Scientist: The site on this HPt (histidine-containing phosphotransfer) domain protein from an unclassified Mucilaginibacter mixes greasy helical surface with acidic and basic side chains. How does an antibody Fv cover the one while accommodating the other?

The target is: MNANKPYDLTTIYAISDNNPEFLEKLLLVFTDAVSADIISLKAAANDNNWPEVGQLAHKIKPSLSHFGITSLTDVIRGLEHNSGTDSAYLKAMVNQLDNVMGNVLMGLKEEFPAVFK

The starting design is: VH: DVQLQESGPSLVKPSQTLSLTCSVTGDSISKRMWSWIRKFPGNRLEYMGYVMKDDRTSYNPSLKSRISITRDTSKNQYYLDLNSVTTEDTATYYCANYARGYWGQGTLVTVSA VL: DIVLTQSPATLSVTPGNSVSLSCRASQSILPFLHWYQQKSHESPRLLIKAADIRASGIPSRFSGSGSGTDFTLSINSVETEDFGMYFCQQFYELPFTFGGGTKLEIK

The two are predicted to dock like this:
Amino acid sequence: MNANKPYDLTTIYAISDNNPEFLEKLLLVFTDAVSADIISLKAAANDNNWPEVGQLAHKIKPSLSHFGITSLTDVIRGLEHNSGTDSAYLKAMVNQLDNVMGNVLMGLKEEFPAVFK
Amino acid sequence: DVQLQESGPSLVKPSQTLSLTCSVTGDSISKRMWSWIRKFPGNRLEYMGYVMKDDRTSYNPSLKSRISITRDTSKNQYYLDLNSVTTEDTATYYCANYARGYWGQGTLVTVSA
Amino acid sequence: DIVLTQSPATLSVTPGNSVSLSCRASQSILPFLHWYQQKSHESPRLLIKAADIRASGIPSRFSGSGSGTDFTLSINSVETEDFGMYFCQQFYELPFTFGGGTKLEIK
């Protein structure tokens, strides 16, 4: 993992074979889907709807794996399997997810400015 | 042109290790993601796993305890080892370049006593 | 595991006519689905990447569409060289999985 990046695009480059059209599609589709899911996940957490948080965490997990966002591995598993966990602790994990993903999206926009307009 | 060729035994006994080699010409294995896929009798395809250019691997969870994919960049080859085979592992085995969709011709491996 | 269901199992067509092949996923896979062709005695060939991106060297009569759970491969004006098996494959999550295939045959 690159020490200065919150993501590792090795898998994304391998899948796309550095094809510009395919790489652009992967970047746009993943970031759009993850952003929408995080908005929904935060709303569900504010409503203490922890089953829905778990479903959304499950839905996000493949994107985190493909983008090499390994700092969130334990967070996303804890949000997915949240039964019996204190709600204040779960809300702290949601904040951590949101903060890290904000840094990821900002880093991607900086690295690929032509893609994210 | 990129070509992939599988080689190895056509018959393996139960409980042994199935070992296959994929030889690649026309491309460097150090640059790409390389896969093993198998086709069972009845034409069902199963993705077994891949190795990336930085040697990271990913395996189908159903095979995780039995599978190893490795490579030798000096020979431009990569390998499949599948431990503790049973008759259910009888299949045609393909090596493939994942991203470009080039597959080898396949090699039938029969697991039988 | 994500199940991909292809229909029909067999599709008979007269050369020159157009066809559509269906692939349905058991859950959303976004557009992360490939289409492959395999003719008799040949290796599989990648046709379409990520639902709608034609692979290099693939004729423009092949096109793909769909996102989420429903995907279509369209072949405009089928040629005799197009007969064979067609498979979809998802790369949204591990394990990657394949559909059961559609056989395209001459009517």
């Amino acid at each position: 993992m690159n020490a200065n990046k919150p993501y590792d695009l090795t898998t994304i480059y391998a899948i796309s074979d550095n094809n510009p059209e395919f790489l652009e599609k992967l970047l746009l589709v993943f970031t759009d889907a993850v952003s929408a899911d995080i908005i929904s996940l935060k709303a569900a957490a504010n409503d203490n709807n922890w089953p829905e948080v778990g479903q959304l965490a499950h839905k996000i997990k493949p994107s985190l794996s493909h983008f090499g966002i390994t700092s969130l591995t334990d967070v996303i598993r804890g949000l997915e399997h949240n039964s019996g966990t204190d709600s204040a602790y779960l809300k702290a994990m949601v904040n951590q997810l949101d903060n890290v993903m904000g840094n990821v999206l900002m880093g991607l926009k900086e690295e690929f400015p032509a893609v994210f307009k | 042109d990129v070509q992939l060729q599988e080689s190895g035994p056509s018959l393996v006994k139960p409980s042994q290790t199935l070992s296959l080699t994929c030889s690649v010409t026309g491309d460097s294995i150090s640059k790409r993601m390389w896969s093993w896929i198998r086709k069972f009798p009845g034409n069902r395809l199963e993705y077994m796993g891949y190795v990336m250019k930085d040697d990271r691997t990913s395996y189908n969870p159903s095979l995780k305890s039995r599978i190893s994919i490795t490579r030798d960049t000096s020979k431009n080859q990569y390998y499949l080892d599948l431990n503790s085979v049973t008759t259910e592992d009888t299949a045609t085995y393909y090596c493939a370049n994942y991203a470009r969709g080039y597959w080898g011709q396949g090699t039938l491996v029969t697991v039988s006593a | 595991d994500i199940v991909l269901t292809q229909s029909p199992a067999t599709l008979s067509v007269t050369p020159g006519n157009s066809v559509s092949l269906s692939c349905r996923a058991s859950q959303s896979i976004l557009p992360f689905l490939h289409w492959y062709q395999q003719k008799s005695h040949e290796s599989p060939r990648l046709l379409i990447k990520a639902a709608d991106i034609r692979a290099s060297g693939i004729p423009s009569r092949f096109s793909g569409s769909g996102s989420g759970t429903d995907f279509t491969l369209s072949i405009n004006s089928v040629e005799t060289e197009d007969f064979g098996m067609y498979f979809c494959q998802q790369f949204y999550e591990l394990p990657f999985t394949f559909g059961g295939g559609t056989k395209l045959e001459i009517k």

Colleague: Every structure and outcome we discuss is computed, not measured. Numbering is sequential along each chain. I mark binder residues as heavy-chain or light-chain; unmarked residues are the target's.

Scientist: Take light-chain L30Y and I53L. Light-chain Leu30 rests on Val29 and Ala33, and light-chain Ile53 on Glu21, Phe22 and Lys25. Does binding get better or worse?

Colleague: Better, most likely, so this becomes the parent sequence. Light-chain Tyr30 also reaches Val34 and Lys59 and hydrogen-bonds to Asp37, while light-chain Leu53 keeps the same neighbours. The ring's reach probably helps, though the changes aren't separated.

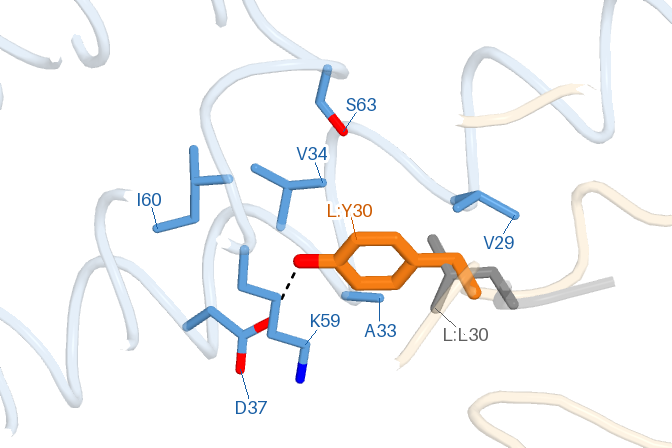
Light-chain L30Y near Val29, Ala33, Val34, Asp37 and Lys59, with old side chains gray, new ones orange and target residues blue. The close-ups each come from a single predicted structure, whose polar contacts are dashed; the description keeps to bonds found in a majority of the models.

Scientist: Do heavy-chain A99G and light-chain S28Y, Y30E and L53V cost us anything? The old residues touch, respectively, Asp17, Lys59, the Val29-to-Asp37 stretch plus Lys59, and Glu21, Phe22 and Lys25.

Colleague: Yes, predicted binding falls sharply; the parent stays. Light-chain Glu30 keeps only Val29, light-chain Val53 only Glu21, and heavy-chain Gly99 merely grazes the target. Light-chain Tyr28 still meets Lys59. Lost nonpolar coverage and an acid near Asp37 could both hurt.

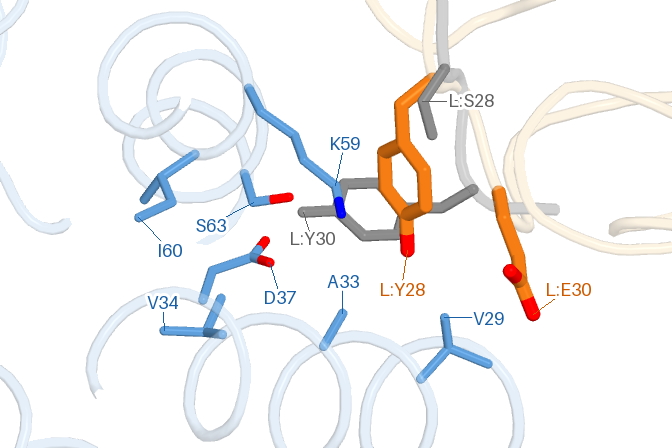
Light-chain Y30E and S28Y near Val29, Asp37 and Lys59.

Scientist: Summarise heavy-chain I29V with light-chain P31A. The isoleucine has no steady target contact; the proline lies against Lys25 and Val29.

Colleague: Enhanced binding is predicted, and both changes carry forward. Heavy-chain Val29 stays uninvolved, light-chain Ala31 only brushes the proline's partners, and light-chain Tyr30 now also leans on Asp37. Removing proline may let the loop settle, but the contacts hardly explain the gain.

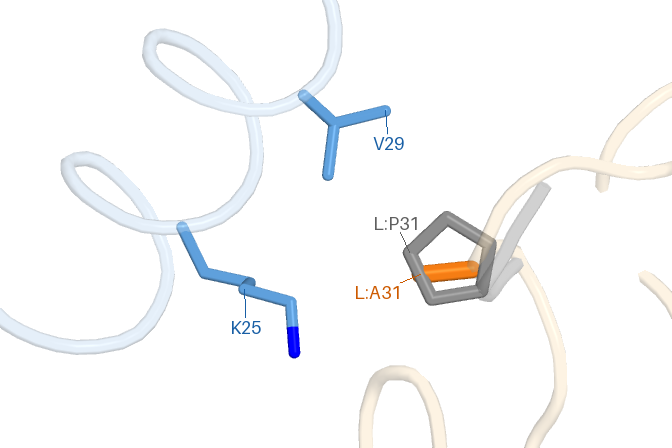
Light-chain P31A beside Lys25 and Val29.

Scientist: Next are heavy-chain A99N, at Asp17, and light-chain I29V, F32Y and E93D. That isoleucine has no steady contact, the phenylalanine touches Leu26 and His66, and the glutamate Pro62. Better or worse?

Colleague: Better, most likely, and all four enter the parent. Heavy-chain Asn99 hydrogen-bonds to Asp17, while the light-chain replacements keep their predecessors' contacts. An amide donor suits a carboxylate, but I can't credit it alone.

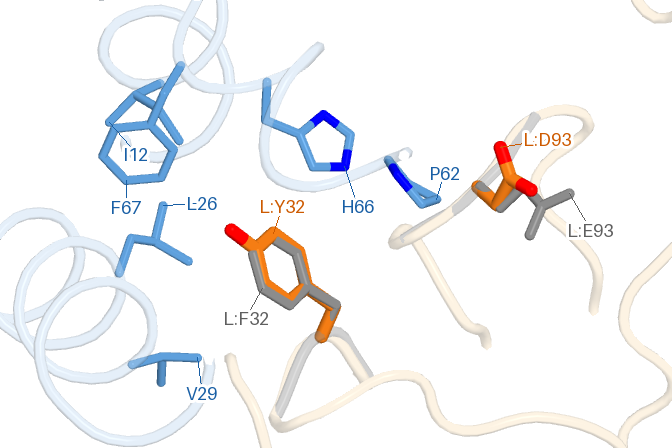
Light-chain F32Y and E93D with Leu26, Pro62 and His66.

Scientist: Light-chain Ser28 touches Lys59, and light-chain Asp52 forms a salt bridge with Lys25. Is there a cost to light-chain S28D and D52Y?

Colleague: Yes, modelled binding drops, so neither is kept. Light-chain Asp28 pairs with Lys59 but sits close to Asp37, and light-chain Tyr52 only rests against Lys25. Repulsion and the lost bridge plausibly outweigh the new pair.

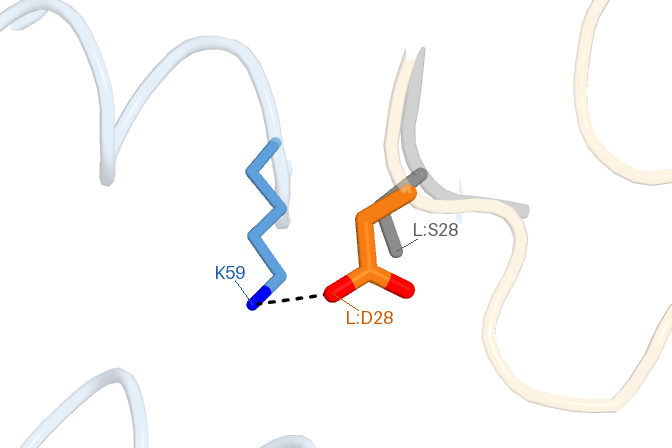
Light-chain S28D beside Lys59.

Scientist: What follows from light-chain F91I and Y92S? The phenylalanine covers Ile15 and Phe22. The tyrosine lies on Pro62, Ser63 and His66, hydrogen-bonding to Ser63 and the Lys59 backbone, and through its own backbone to His66.

Colleague: Greatly reduced binding is predicted; we keep the parent. No reliable bound arrangement emerges, so I can't describe new contacts. Removing both rings presumably takes away too much complementary surface.

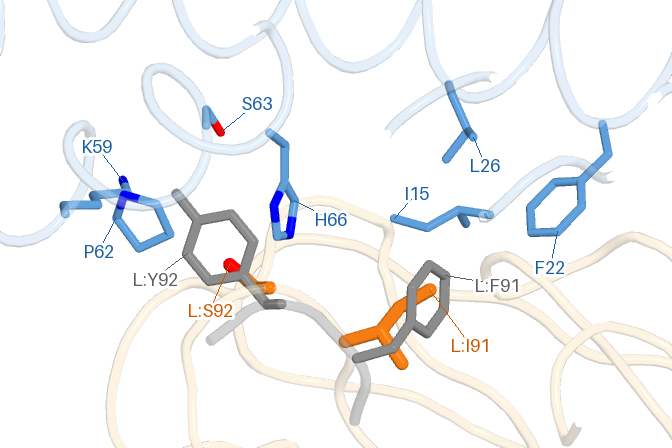
Light-chain Y92S and F91I with Ile15, Phe22, Pro62 and His66.

Scientist: Consider heavy-chain R32T, where arginine pairs with Asp17, plus light-chain Y30L, Y32L and H34N. Those rings cover the patch around Val34, Leu26 and His66, and Phe22, respectively. Which way does binding go?

Colleague: Much worse, most likely, and the parent stands. Heavy-chain Thr32 touches Asp17 without a salt bridge. Both leucines meet Phe30, but contacts with Val34, Asp37 and Leu26 go, and light-chain Asn34 holds nothing steadily. These smaller side chains seem unable to span the site.

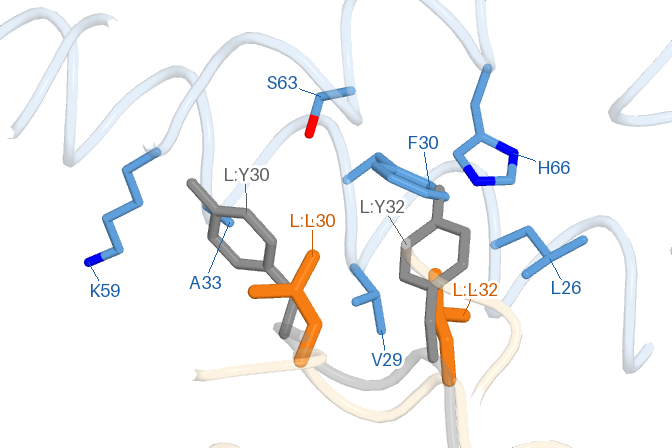
Light-chain Y30L and Y32L near Leu26, Val29, Phe30 and His66.

Scientist: Do we lose anything with heavy-chain R32K and light-chain A50Y, D52N and Y92W? The originals engage Asp17, Phe22 and Lys25, Lys25 again, and the Ser63 region.

Colleague: Yes, a great deal by prediction, so nothing carries forward. The model can't place this antibody with confidence. Crowding from bigger rings and a neutralised partner for Lys25 are possible causes.

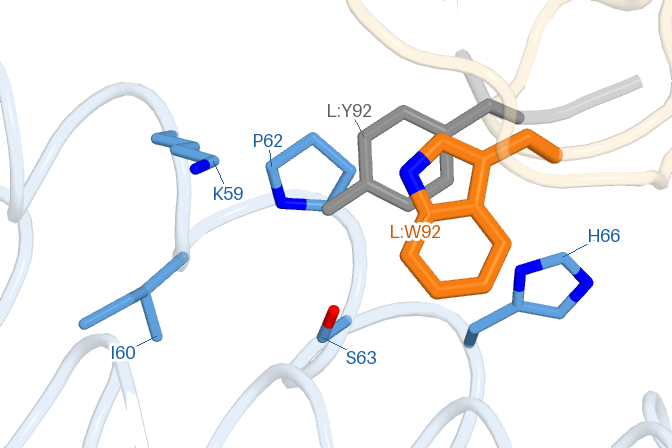
Light-chain Y92W near Lys59, Pro62, Ser63 and His66.

Scientist: Summarise heavy-chain Y98D with light-chain Y30F. The first tyrosine touches Ile15; the second spans Val29 to Lys59's side chain and bonds to Asp37.

Colleague: Essentially unaltered binding is expected, and the parent remains. Heavy-chain Asp98 has no steady contact. Light-chain Phe30 loses Asp37 but retains Val29, Ala33, Val34 and Lys59. I infer that the ring matters more than its hydroxyl, and that this Ile15 contact is dispensable.

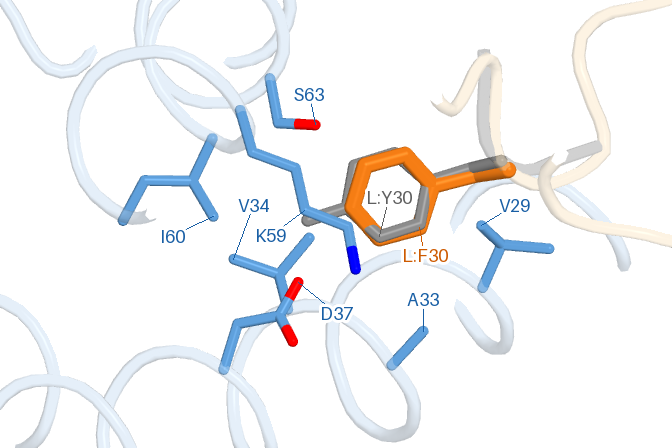
Light-chain Y30F with Val29, Ala33, Val34, Asp37 and Lys59.

Scientist: What about light-chain Y30W and A31M? The tyrosine occupies that same patch, and the alanine skims Lys25 and Val29. Better or worse?

Colleague: Far worse, most likely; both are dropped. Light-chain Trp30 gains Phe30 and Ser63 but leaves Asp37 and Lys59, while light-chain Met31 presses on Lys25, Leu26 and Val29. Light-chain Gln27 loses its hydrogen bond to His58, suggesting that the extra bulk displaces the loop.

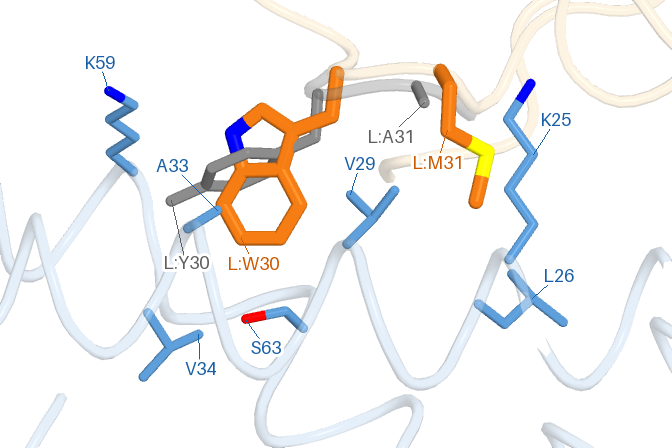
Light-chain Y30W and A31M near Lys25, Leu26, Val29 and Val34.

Scientist: Heavy-chain Tyr98 meets Ile15, and light-chain Tyr92 bonds to Lys59 and Ser63. Do heavy-chain Y98L and light-chain Y92W cost us binding?

Colleague: Yes, in the model, so the parent holds. Heavy-chain Leu98 loses Ile15. Light-chain Trp92 still covers Pro62, Ser63 and His66, but without the bonds to Lys59 and Ser63. Since losing that Ile15 contact was tolerated earlier, I suspect those missing bonds.

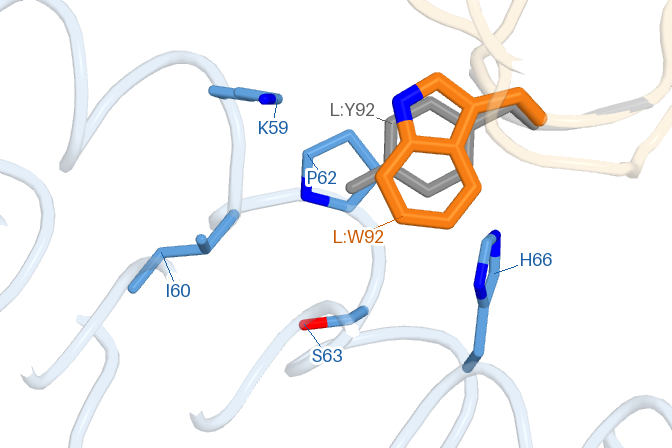
Light-chain Y92W against Lys59, Pro62, Ser63 and His66.

Scientist: What is the consequence of light-chain Y32F and A50V? The tyrosine touches Leu26 and His66; the alanine touches Phe22, and its backbone bonds to Lys25.

Colleague: Reduced binding is predicted, leaving the parent in place. Light-chain Phe32 retains only Leu26, light-chain Val50 touches Phe22 and Lys25 without the backbone bond, and light-chain Tyr92 loses a bond to Ser63. The missing hydroxyl or the branched valine could be responsible.

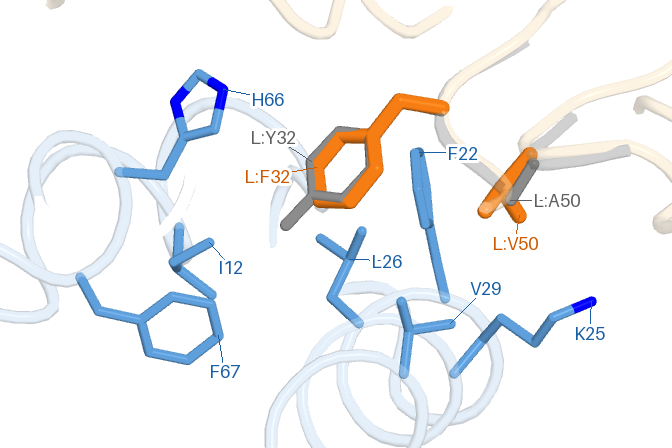
Light-chain Y32F and A50V with Phe22, Lys25, Leu26 and His66.

Scientist: With light-chain Ala31 skimming Lys25 and Val29, and light-chain Tyr32 on Leu26 and His66, are light-chain A31E and Y32T better or worse?

Colleague: Much worse, most likely, and neither stays. Light-chain Glu31 gains a salt bridge to Lys25, but light-chain Thr32 touches only Phe30, and the loop loses contacts with His58 and Val34. An added charge pair apparently can't replace the ring's fit.

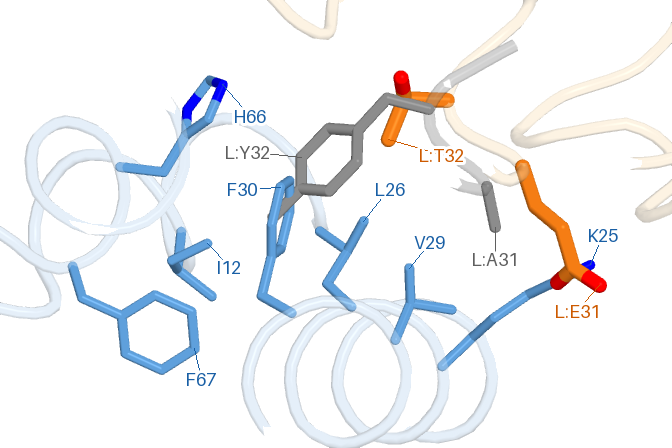
Light-chain Y32T and A31E near Lys25, Leu26, Phe30 and His66.

Scientist: Is there a penalty for heavy-chain N97R with light-chain Y30G? The asparagine grazes Asp17; the tyrosine covers the Val34 patch.

Colleague: Yes, a large predicted one, so we retain the parent. Heavy-chain Arg97 forms a salt bridge with Asp17, but light-chain Gly30 has no steady contact. Uncovering that nonpolar patch is the likelier culprit.

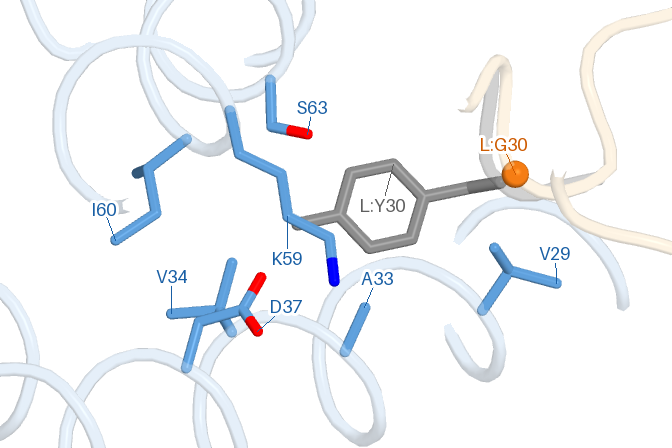
Light-chain Y30G near Val29, Ala33, Val34 and Asp37.

Scientist: Summarise light-chain Q27E, Y32R, L53Q and Y92I. The originals contact, in order, His58, the Leu26 area, the Phe22 area and the Ser63 region.

Colleague: Strongly reduced binding is computed; the parent is unchanged. Light-chain Glu27 still bonds to His58, and light-chain Gln53 bonds to the Glu21 and Phe22 backbone. However, light-chain Arg32 only skirts a largely nonpolar pocket, and light-chain Ile92 keeps just Pro62 and its backbone bond to His66. Losing both tyrosines probably dominates.

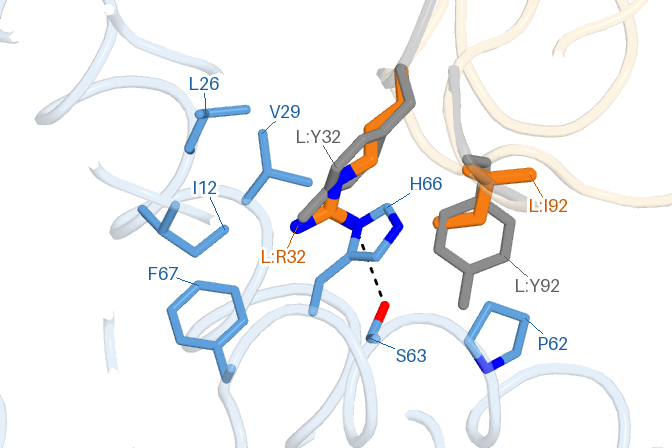
Light-chain Y92I and Y32R with Leu26, Pro62, Ser63, His66 and Phe67.

Scientist: Now light-chain S28N, Y30G, L53I and F91H, replacing contacts with Lys59, the Val34 patch, the Phe22 area, and Ile15 and Phe22. Better or worse?

Colleague: Far worse, most likely, and none is adopted. No dependable complex is predicted. Removing one ring and making another polar plausibly weakens two hydrophobic anchors at once.

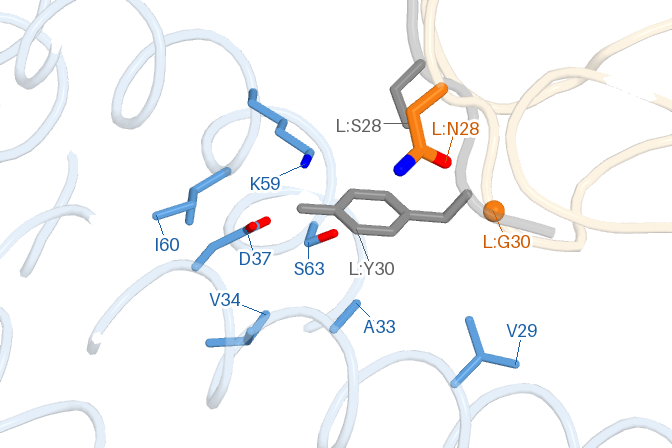
Light-chain Y30G and S28N near Val29, Val34, Asp37 and Lys59.

Scientist: Which design is best overall?

Colleague: The parent sequence carrying heavy-chain I29V and A99N with light-chain I29V, L30Y, P31A, F32Y, I53L and E93D. It has a confidently modelled interface and is predicted to bind far better than the start.

Its sequence is: VH: DVQLQESGPSLVKPSQTLSLTCSVTGDSVSKRMWSWIRKFPGNRLEYMGYVMKDDRTSYNPSLKSRISITRDTSKNQYYLDLNSVTTEDTATYYCANYNRGYWGQGTLVTVSA VL: DIVLTQSPATLSVTPGNSVSLSCRASQSVYAYLHWYQQKSHESPRLLIKAADLRASGIPSRFSGSGSGTDFTLSINSVETEDFGMYFCQQFYDLPFTFGGGTKLEIK

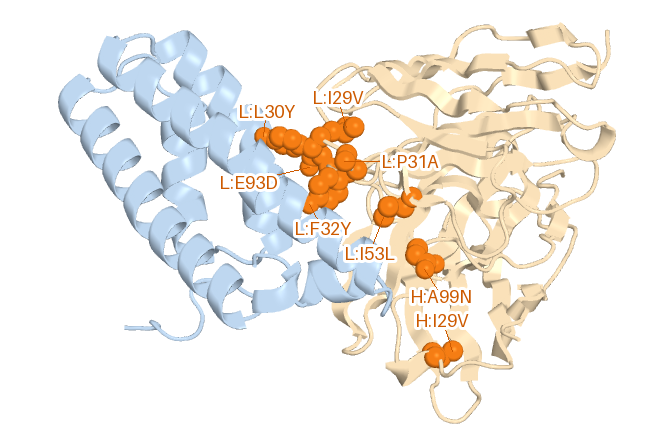
The whole final complex, with the target pale blue, the binder pale orange and side chains differing from the start as orange spheres.

Scientist: So what does this target want?

Colleague: The predictions favor light-chain aromatics: tyrosine or phenylalanine at 30 over Val29, Ala33 and Val34, tyrosine at 32 against Leu26 and His66, phenylalanine at 91 on Ile15 and Phe22, and tyrosine at 92 bonding around Ser63. They favor small residues at light-chain 31 and 50, light-chain Leu53 on Phe22, light-chain Asp52 opposite Lys25, and heavy-chain Arg32 and Asn99 at Asp17.

Because the changes come in groups, each preference is an inference. The predictions argue against shrinking those rings, enlarging light-chain 30 or 92 to tryptophan, placing acids near Asp37, or giving up aromatic coverage for an extra salt bridge.